Student: The target is acyl carrier protein from Sporadotrichida.
Target sequence: MVRHDGEYYADPMNVSERFIRLVALHDNVKDPSAVTLKSSFDQLHLNSLDISEILLAAEREFDLEISDDDCESFHSVNDVVEFLVRNFHTK
Starting nanobody, numbered sequentially: QVQLVESGGGLVQAGDSLRLACAASGITSSLNSMGWFRQAPGKEREYIARIFMSLGSTYYADSVKGRYTISRDNAKNTAYLQMNSLKPEDTANYYCAAEVLGYSESPDDGFDYWGQGTQVTVSS

Predicted structure:
């Protein structure tokens, strides 16, 4: 964990691993080892409820808010990681 | 460009252990994860394990849980696969793979780079 003047610096590799863990630990992910940056939520067989649960966990993990509009834009693991890297430092 | 070199394969007896190593070179500090796959003659390539380089999270295929352990050494950009209680069914060519953070196009398996493989043969 990296802190600077009371703020976290987002390390893209750290953000990637943390979010992938949240996806891999979700109850409806059958093969946690299959989750990569390139995985789409469709490929993982995740429905909108599953995705909402994962994103809620991400809000808690990264202490940030994800708007409904942003949630609708996410189709792959990488989409969320990019959003998290851009927004993790805003606090 | 990232290059992956596997080592540690060989001929062993059933019940023996082996430790494979995969050394990555040409790293640009974008190495996100490393994984191991295997392929027996006439069979499809099988995923074994993955380790993330940042925090060290590990994931395993069900076929090897409890017998194989993946680990890494970030200073050397190296992943290791400890294989215990080896069976003749574990006989295969073992490949290392690496996932690079940087959002480039990647192979179908989500890994960007692959090693040439190291042979493991387990006799009964």
């Amino acid at each position: 964990m990296v802190r600077h003047d009371g703020e976290y610096y987002a390390d893209p590799m750290n953000v990637s691993e943390r979010f992938i863990r949240l996806v891999a630990l979700h109850d409806n992910v059958k093969d946690p080892s299959a989750v990569t940056l390139k995985s789409s939520f469709d490929q993982l067989h995740l429905n909108s409820l599953d995705i909402s649960e994962i994103l809620l966990a991400a809000e808690r993990e990264f202490d940030l808010e994800i708007s409904d509009d942003d949630c609708e834009s996410f189709h792959s693991v990488n989409d969320v990681v990019e959003f998290l890297v851009r927004n993790f430092h805003t606090k | 460009q990232v290059q992956l070199v596997e080592s540690g394969g060989g001929l062993v007896q059933a019940g023996d252990s082996l430790r494979l190593a995969c050394a990555a070179s040409g790293i640009t500090s974008s190495l996100n994860s490393m994984g191991w796959f295997r392929q027996a003659p006439g069979k499809e390539r099988e995923y074994i394990a993955r380790i993330f380089m940042s925090l060290g999270s590990t994931y395993y295929a069900d076929s090897v849980k409890g017998r194989y352990t993946i680990s890494r050494d970030n200073a050397k950009n190296t992943a290791y696969l400890q294989m215990n209680s080896l069976k003749p069914e574990d006989t295969a060519n073992y490949y290392c793979a690496a996932e690079v953070l940087g959002y480039s196009e990647s192979p179908d398996d989500g890994f960007d780079y692959w090693g040439q493989g190291t042979q493991v043969t387990v006799s009964s």
The structures, and whether each change helps or hurts binding, are computed predictions that no measurement has confirmed. The first design changes Leu101 to Tyr, in CDR3. How does it fare?

Tutor: It is predicted to be strongly damaging, so the starting nanobody remains the template. There, the binder's Leu101 packs against the target's Pro12, Met13 and Leu37, a greasy patch that suits it. With Tyr101 the model settles on no reliable pose. Size may be the reason: the bulkier ring may not fit among its neighbours in this design.

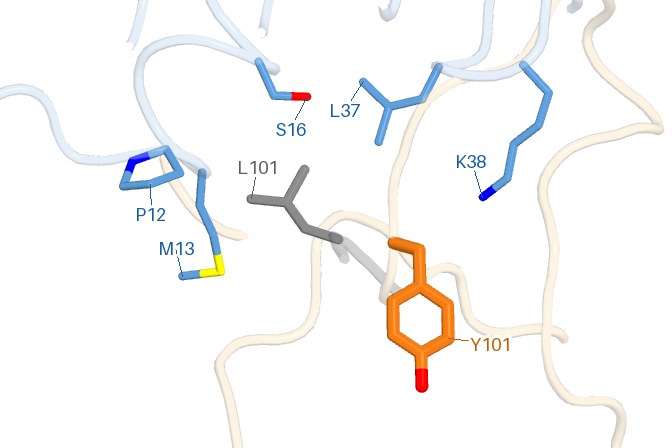
Leu101 to Tyr laid onto the earlier design's pose, with the old side chain gray, the new one orange and target residues Pro12, Met13, Ser16, Leu37 and Lys38 blue. Only one of the repeated predictions is pictured each time, with dashes for its possible hydrogen bonds; only those that persist from model to model count as bonds in the text.

Student: What about Ser54 to Glu, in CDR2?

Tutor: This one ranks far lower, and the template stands. Ser54 is a small side chain resting against the target's Met13. Glu54 leaves the model without a dependable pose. The likely problem is charge, since this part of the target is acidic, with Asp11 and Glu17 close by.

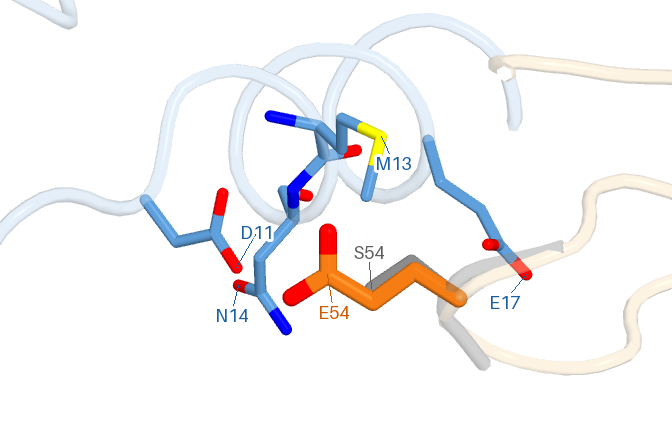
Ser54 to Glu laid onto the earlier design's pose, near target residues Asp11, Met13, Asn14 and Glu17.

Student: The next design makes two changes: Ser30 to Asn in CDR1 and Leu55 to Glu in CDR2. What is the prediction?

Tutor: Together they are expected to give a much weaker binder, and neither is kept. Ser30 only grazes the target's Met13. Leu55 does more: its side chain packs on the target's Glu17 and Arg18, and its backbone hydrogen-bonds to Glu17. No trustworthy pose emerges for the pair, and this design alone can't say which change is responsible.

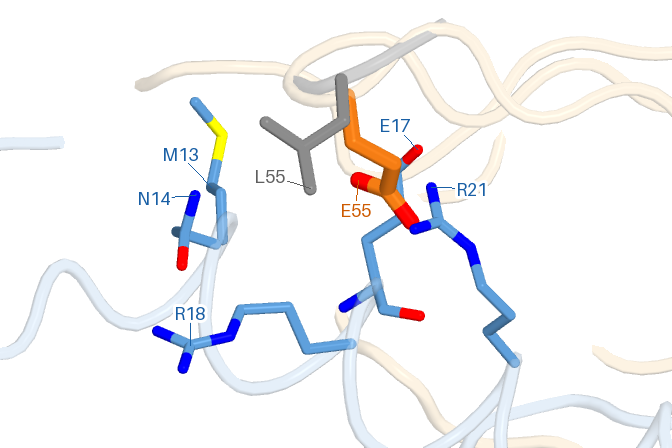
Leu55 to Glu laid onto the earlier design's pose, near target residues Met13, Asn14, Glu17, Arg18 and Arg21.

Student: And Leu55 to Glu by itself?

Tutor: On its own it is still predicted to be severely damaging, so the template is unchanged. Glu55 is therefore enough to spoil the design without Asn30. Again the pose is unreliable. Glu55 would bring a negative charge towards the target's Glu17, and repulsion between the two is a plausible cause.

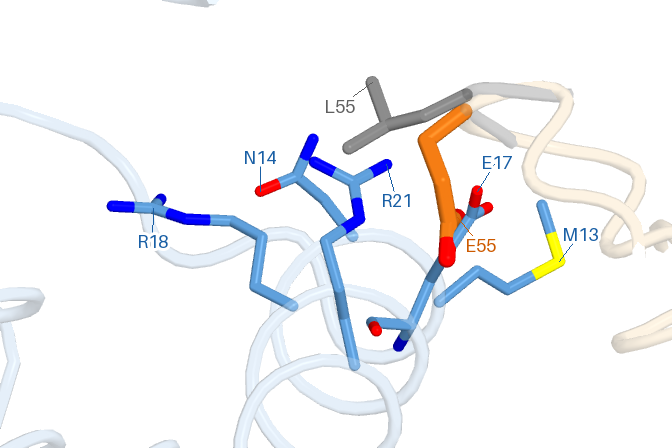
Leu55 to Glu as a single change, laid onto the earlier design's pose, near target residues Met13, Asn14, Glu17, Arg18 and Arg21.

Student: Now Tyr103 to Ser, in CDR3. What happens?

Tutor: It is predicted to be advantageous, and Ser103 joins the template. Tyr103 packs on the target's Glu82; Ser103 gives that up and comes only marginally near the target's Lys38. So the design ranks higher despite losing a contact. Perhaps an aromatic ring against a charged glutamate was worth little here.

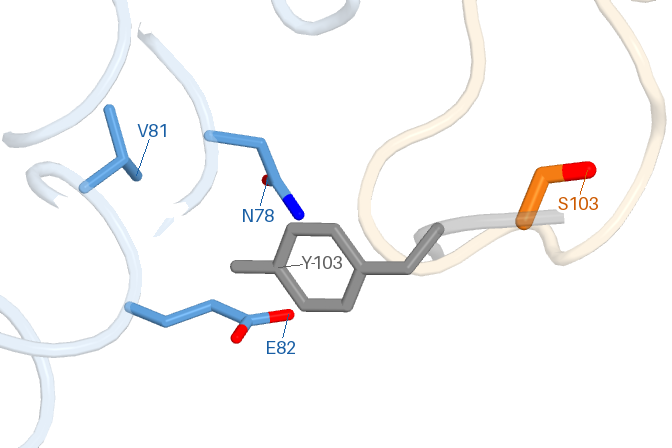
Tyr103 to Ser, near target residues Asn78, Val81 and Glu82.

Student: Leu101 to Tyr comes up a second time, now with Ser103 in the template. What is the outcome?

Tutor: Now it ranks higher, and Tyr101 is carried forward. It packs on the target's Pro12, Leu37 and Val81, trading Met13 for Val81. Nearby, the binder's Asn32 loses its hydrogen bond to the target's Ser16 but packs on Met13 and Leu37. Only residue 103 differs between the two templates, so the value of Tyr101 depends on it. I infer that the smaller Ser103 leaves room for the ring.

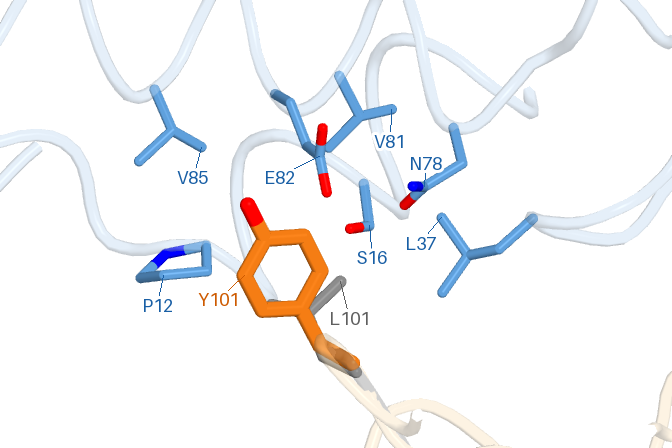
Leu101 to Tyr, near target residues Pro12, Ser16, Leu37, Asn78, Val81, Glu82 and Val85.

Student: Next, Tyr59 to Val in CDR2 together with Glu99 to Trp in CDR3?

Tutor: The pair is predicted to be highly damaging, and the template stays put. Tyr59 packs on the target's Ala24, Pro32 and Ser33, while the side chain of Glu99 hydrogen-bonds to the backbone of Leu37 and packs on that residue. The new pose can't be relied on. Val has less surface to offer than Tyr, and Trp can't replace glutamate's charge, but the two effects aren't separated.

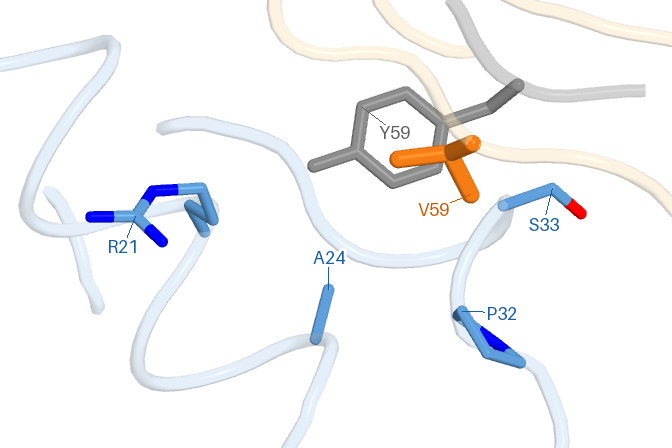
Tyr59 to Val, near target residues Arg21, Ala24, Pro32 and Ser33.

Student: How about Glu99 to Gln with Tyr101 to His, both in CDR3?

Tutor: This design ranks far lower, so Glu99 and Tyr101 both remain. They are the residues that meet the target's Leu37, and Tyr101 also covers Pro12 and Val81. The model again offers no solid pose. His is smaller and more polar than Tyr, which may suit that greasy surface less well, but Gln99 could be equally to blame.

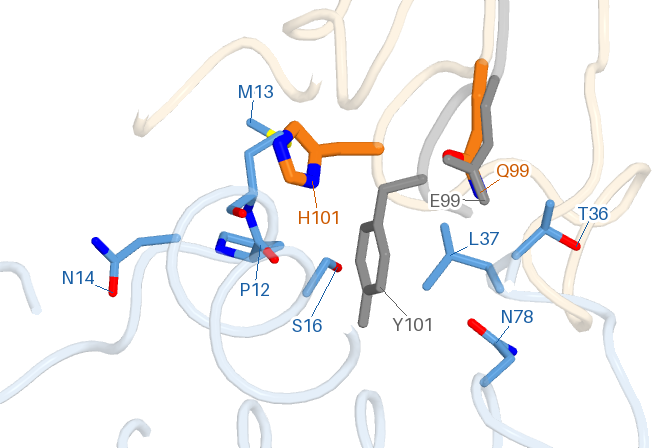
Glu99 to Gln and Tyr101 to His laid onto the earlier design's pose, near target residues Pro12, Met13, Asn14, Ser16, Thr36, Leu37 and Asn78.

Student: Ser30 to Asn, this time alone?

Tutor: It is predicted to be tolerated, with essentially no change in rank, so the template keeps Ser30. Asn30 packs on the target's Met13, where Ser30 only brushes it. A polar side chain probably gains little from a greasy methionine.

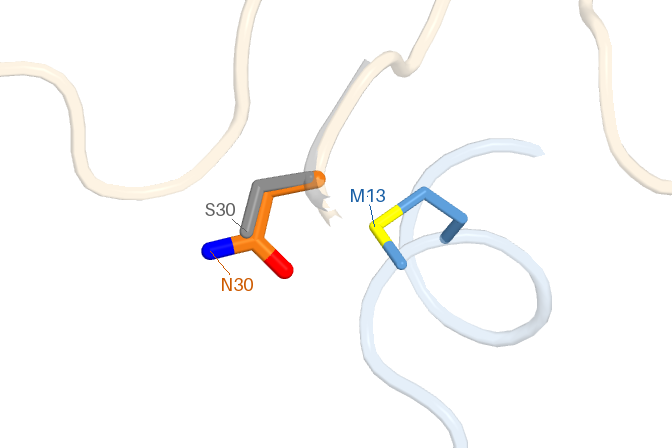
Ser30 to Asn, near target residue Met13.

Student: What does changing Ser29 to Leu in CDR1 and Val100 to Ser in CDR3 do?

Tutor: The combination is expected to be a weaker binder, and it isn't adopted. Both original residues sit at the margin: Ser29 near the target's Met13, Val100 near Leu37. Leu29 loses its slight contact, Ser100 keeps its own, and the binder's Asn32 no longer packs on Met13. That lost packing may matter, but neither change can be singled out.

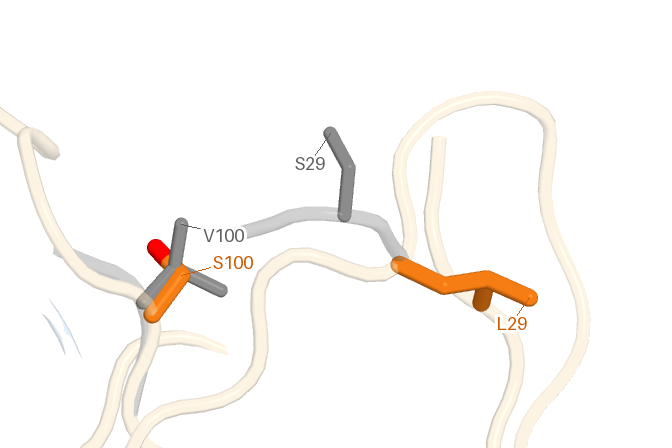
Ser29 to Leu and Val100 to Ser, with no target residue close enough to be drawn.

Student: Arg50 to Ile, in CDR2?

Tutor: It is predicted to be damaging, so Arg50 stays. The arginine side chain hydrogen-bonds to the backbone of the target's Val35. Ile50 can't form such a bond and has no lasting contact with the target. Elsewhere, Asn32 stops packing on Leu37, and Tyr101 on Val81. The lost hydrogen bond is the simplest explanation.

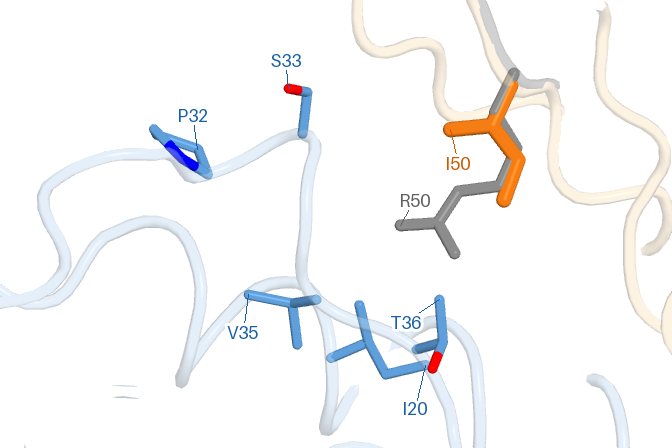
Arg50 to Ile, near target residues Ile20, Pro32, Ser33, Val35 and Thr36.

Student: Ser54 to Arg?

Tutor: This is predicted to be tolerated: it ranks about level, and the template keeps Ser54. Arg54 forms a salt bridge with the target's Asp11 and packs on Met13 and Asn14. Positive charge suits this acidic corner, in contrast to Glu54, yet the added contacts bring no predicted gain. The contacts don't show what offsets them.

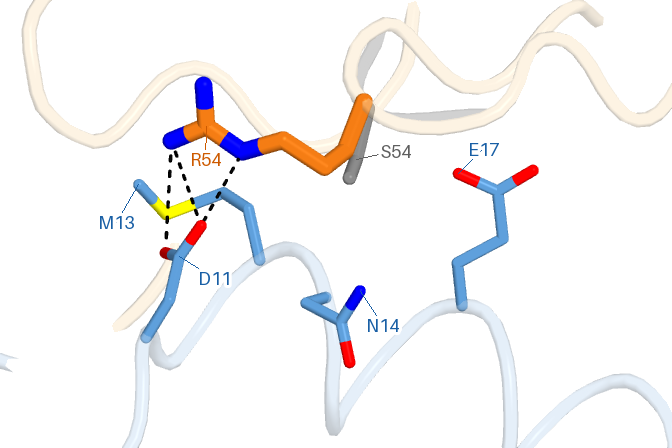
Ser54 to Arg, near target residues Asp11, Met13, Asn14 and Glu17.

Student: Leu55 to Tyr?

Tutor: It ranks lower, and Leu55 is retained. On paper Tyr55 loses nothing: it still packs on the target's Glu17 and Arg18, keeps the backbone hydrogen bond to Glu17, and adds packing and a hydrogen bond to Asn14. The contacts don't explain the drop.

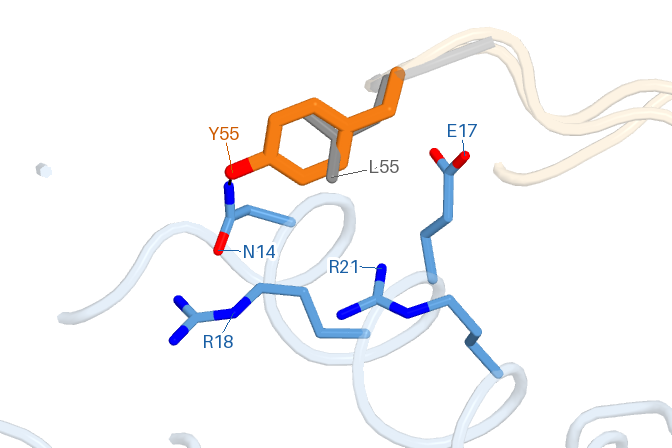
Leu55 to Tyr, near target residues Asn14, Glu17, Arg18 and Arg21.

Student: Then Ser29 to Tyr with Leu31 to Ile, both in CDR1?

Tutor: Together they are predicted to be damaging, and the template is untouched. Before and after, both positions make only slight contact with the target's Met13. Around them, Asn32 loses its packing on Met13, while Tyr101 picks up Met13 and Glu99 picks up Thr36. With gains and losses mixed, the cause remains unclear.

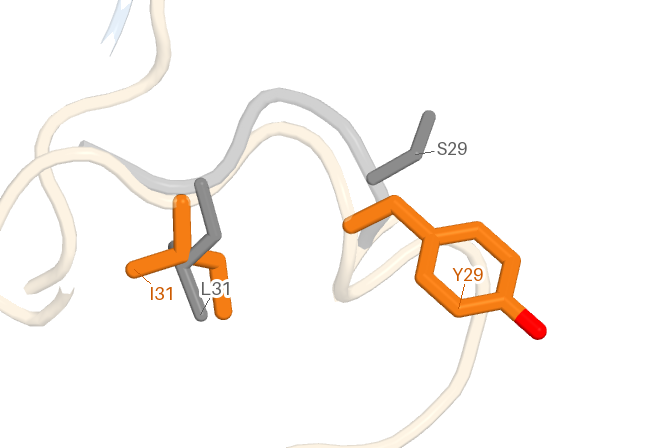
Ser29 to Tyr and Leu31 to Ile, with no target residue close enough to be drawn.

Student: Ser54 to Tyr and Ser57 to Lys, both in CDR2?

Tutor: This pair is expected to bind far more weakly, so both serines stay. Tyr54 extends its packing to the target's Asp11, Met13 and Asn14. Lys57, however, keeps only the backbone hydrogen bond to Glu17, losing the side-chain hydrogen bond and the packing that Ser57 provides there. Those losses may outweigh Tyr54's gains, though the changes weren't tried separately.

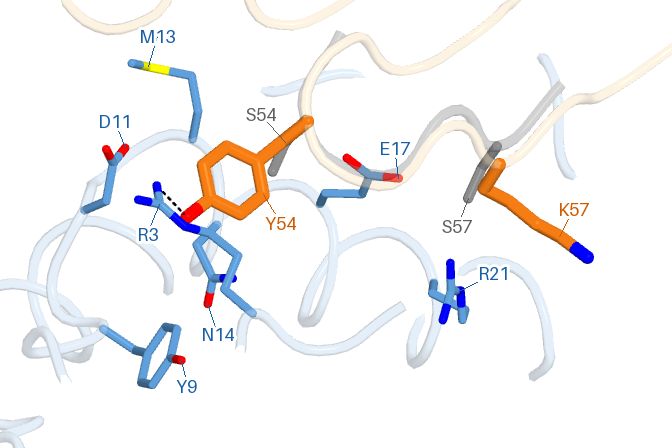
Ser54 to Tyr and Ser57 to Lys, near target residues Arg3, Tyr9, Asp11, Met13, Asn14, Glu17 and Arg21.

Student: Ser54 to Thr, along with Gly110 to Tyr in CDR3?

Tutor: It is predicted to be profoundly damaging, and the template holds. Ser54 packs on the target's Met13, and Gly110 lies at the edge of the contact, near Thr36. The model gives no firm pose. Thr is only slightly larger than Ser, whereas Tyr is far bulkier than Gly, so crowding at 110 is the likelier culprit, though unproven.

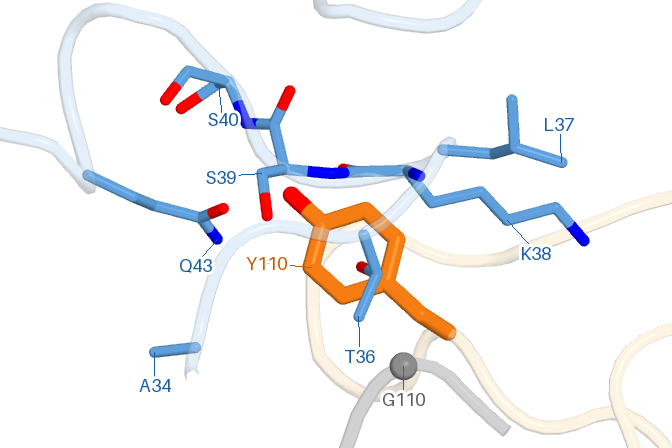
Gly110 to Tyr laid onto the earlier design's pose, near target residues Ala34, Thr36, Leu37, Lys38, Ser39, Ser40 and Gln43.

Student: And Asn32 to Leu in CDR1 with Asp109 to Gly in CDR3?

Tutor: The pair is predicted to be advantageous, and both changes enter the template. Leu32 packs on the target's Met13 and Leu37, as Asn32 did, and adds Ser16. Gly109, like Asp109, makes only slight contact with Thr36. Glu99 shifts its packing from Leu37 to Thr36. A greasy side chain suits Met13 and Leu37 better than a polar one, but Gly109 may share the credit.

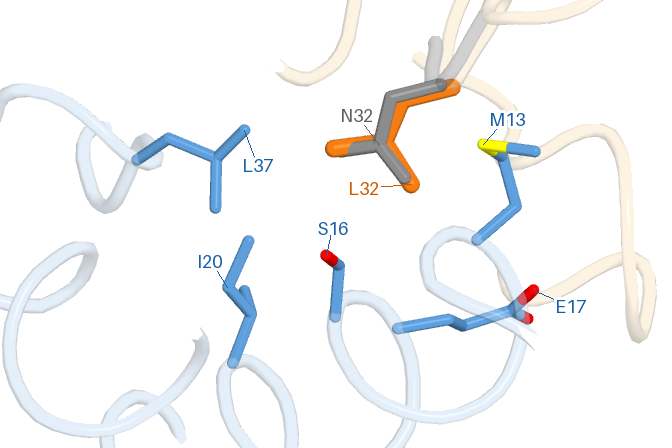
Asn32 to Leu, near target residues Met13, Ser16, Glu17, Ile20 and Leu37.

Student: Which design comes out best overall?

Tutor: That last one, carrying Leu32, Tyr101, Ser103 and Gly109. It is predicted to be a far stronger binder than the starting nanobody.
Best design: QVQLVESGGGLVQAGDSLRLACAASGITSSLLSMGWFRQAPGKEREYIARIFMSLGSTYYADSVKGRYTISRDNAKNTAYLQMNSLKPEDTANYYCAAEVYGSSESPDGGFDYWGQGTQVTVSS

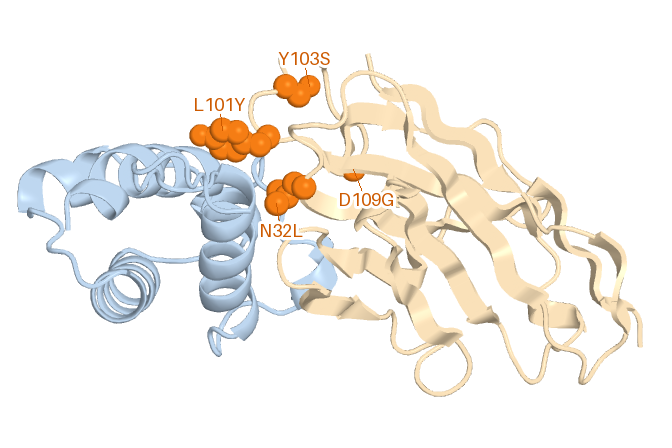
The whole final complex, with the target pale blue, the binder pale orange and the side chains that differ from the start shown as orange spheres.

Student: So what does this target want from a binder?

Tutor: The predictions favor greasy or aromatic side chains over the target's Pro12, Met13, Leu37 and Val81. Tyr101 fills that role when residue 103 is small, and Leu32 appears to help, though it was tried only alongside Gly109.

CDR2 grips the target's helix around Glu17. Position 55 favors Leu: Glu is strongly disfavored and Tyr ranks lower. Position 54 accepts Ser or Arg but not Glu, while Tyr and Thr failed only in company. Ser57 is best kept, with the caveat that Lys57 was tried only beside Tyr54. Arg50 should stay for its hydrogen bonds to the target's backbone.

Tyr59 and Glu99 also look worth keeping, but every change to them came in a pair. Asp112 forms a salt bridge with the target's Lys38 and was never varied.

Above all, avoid negative charge near Asp11 and Glu17, be wary of bulk in CDR3 unless there is room for it, and don't assume that more contacts mean a better predicted binder.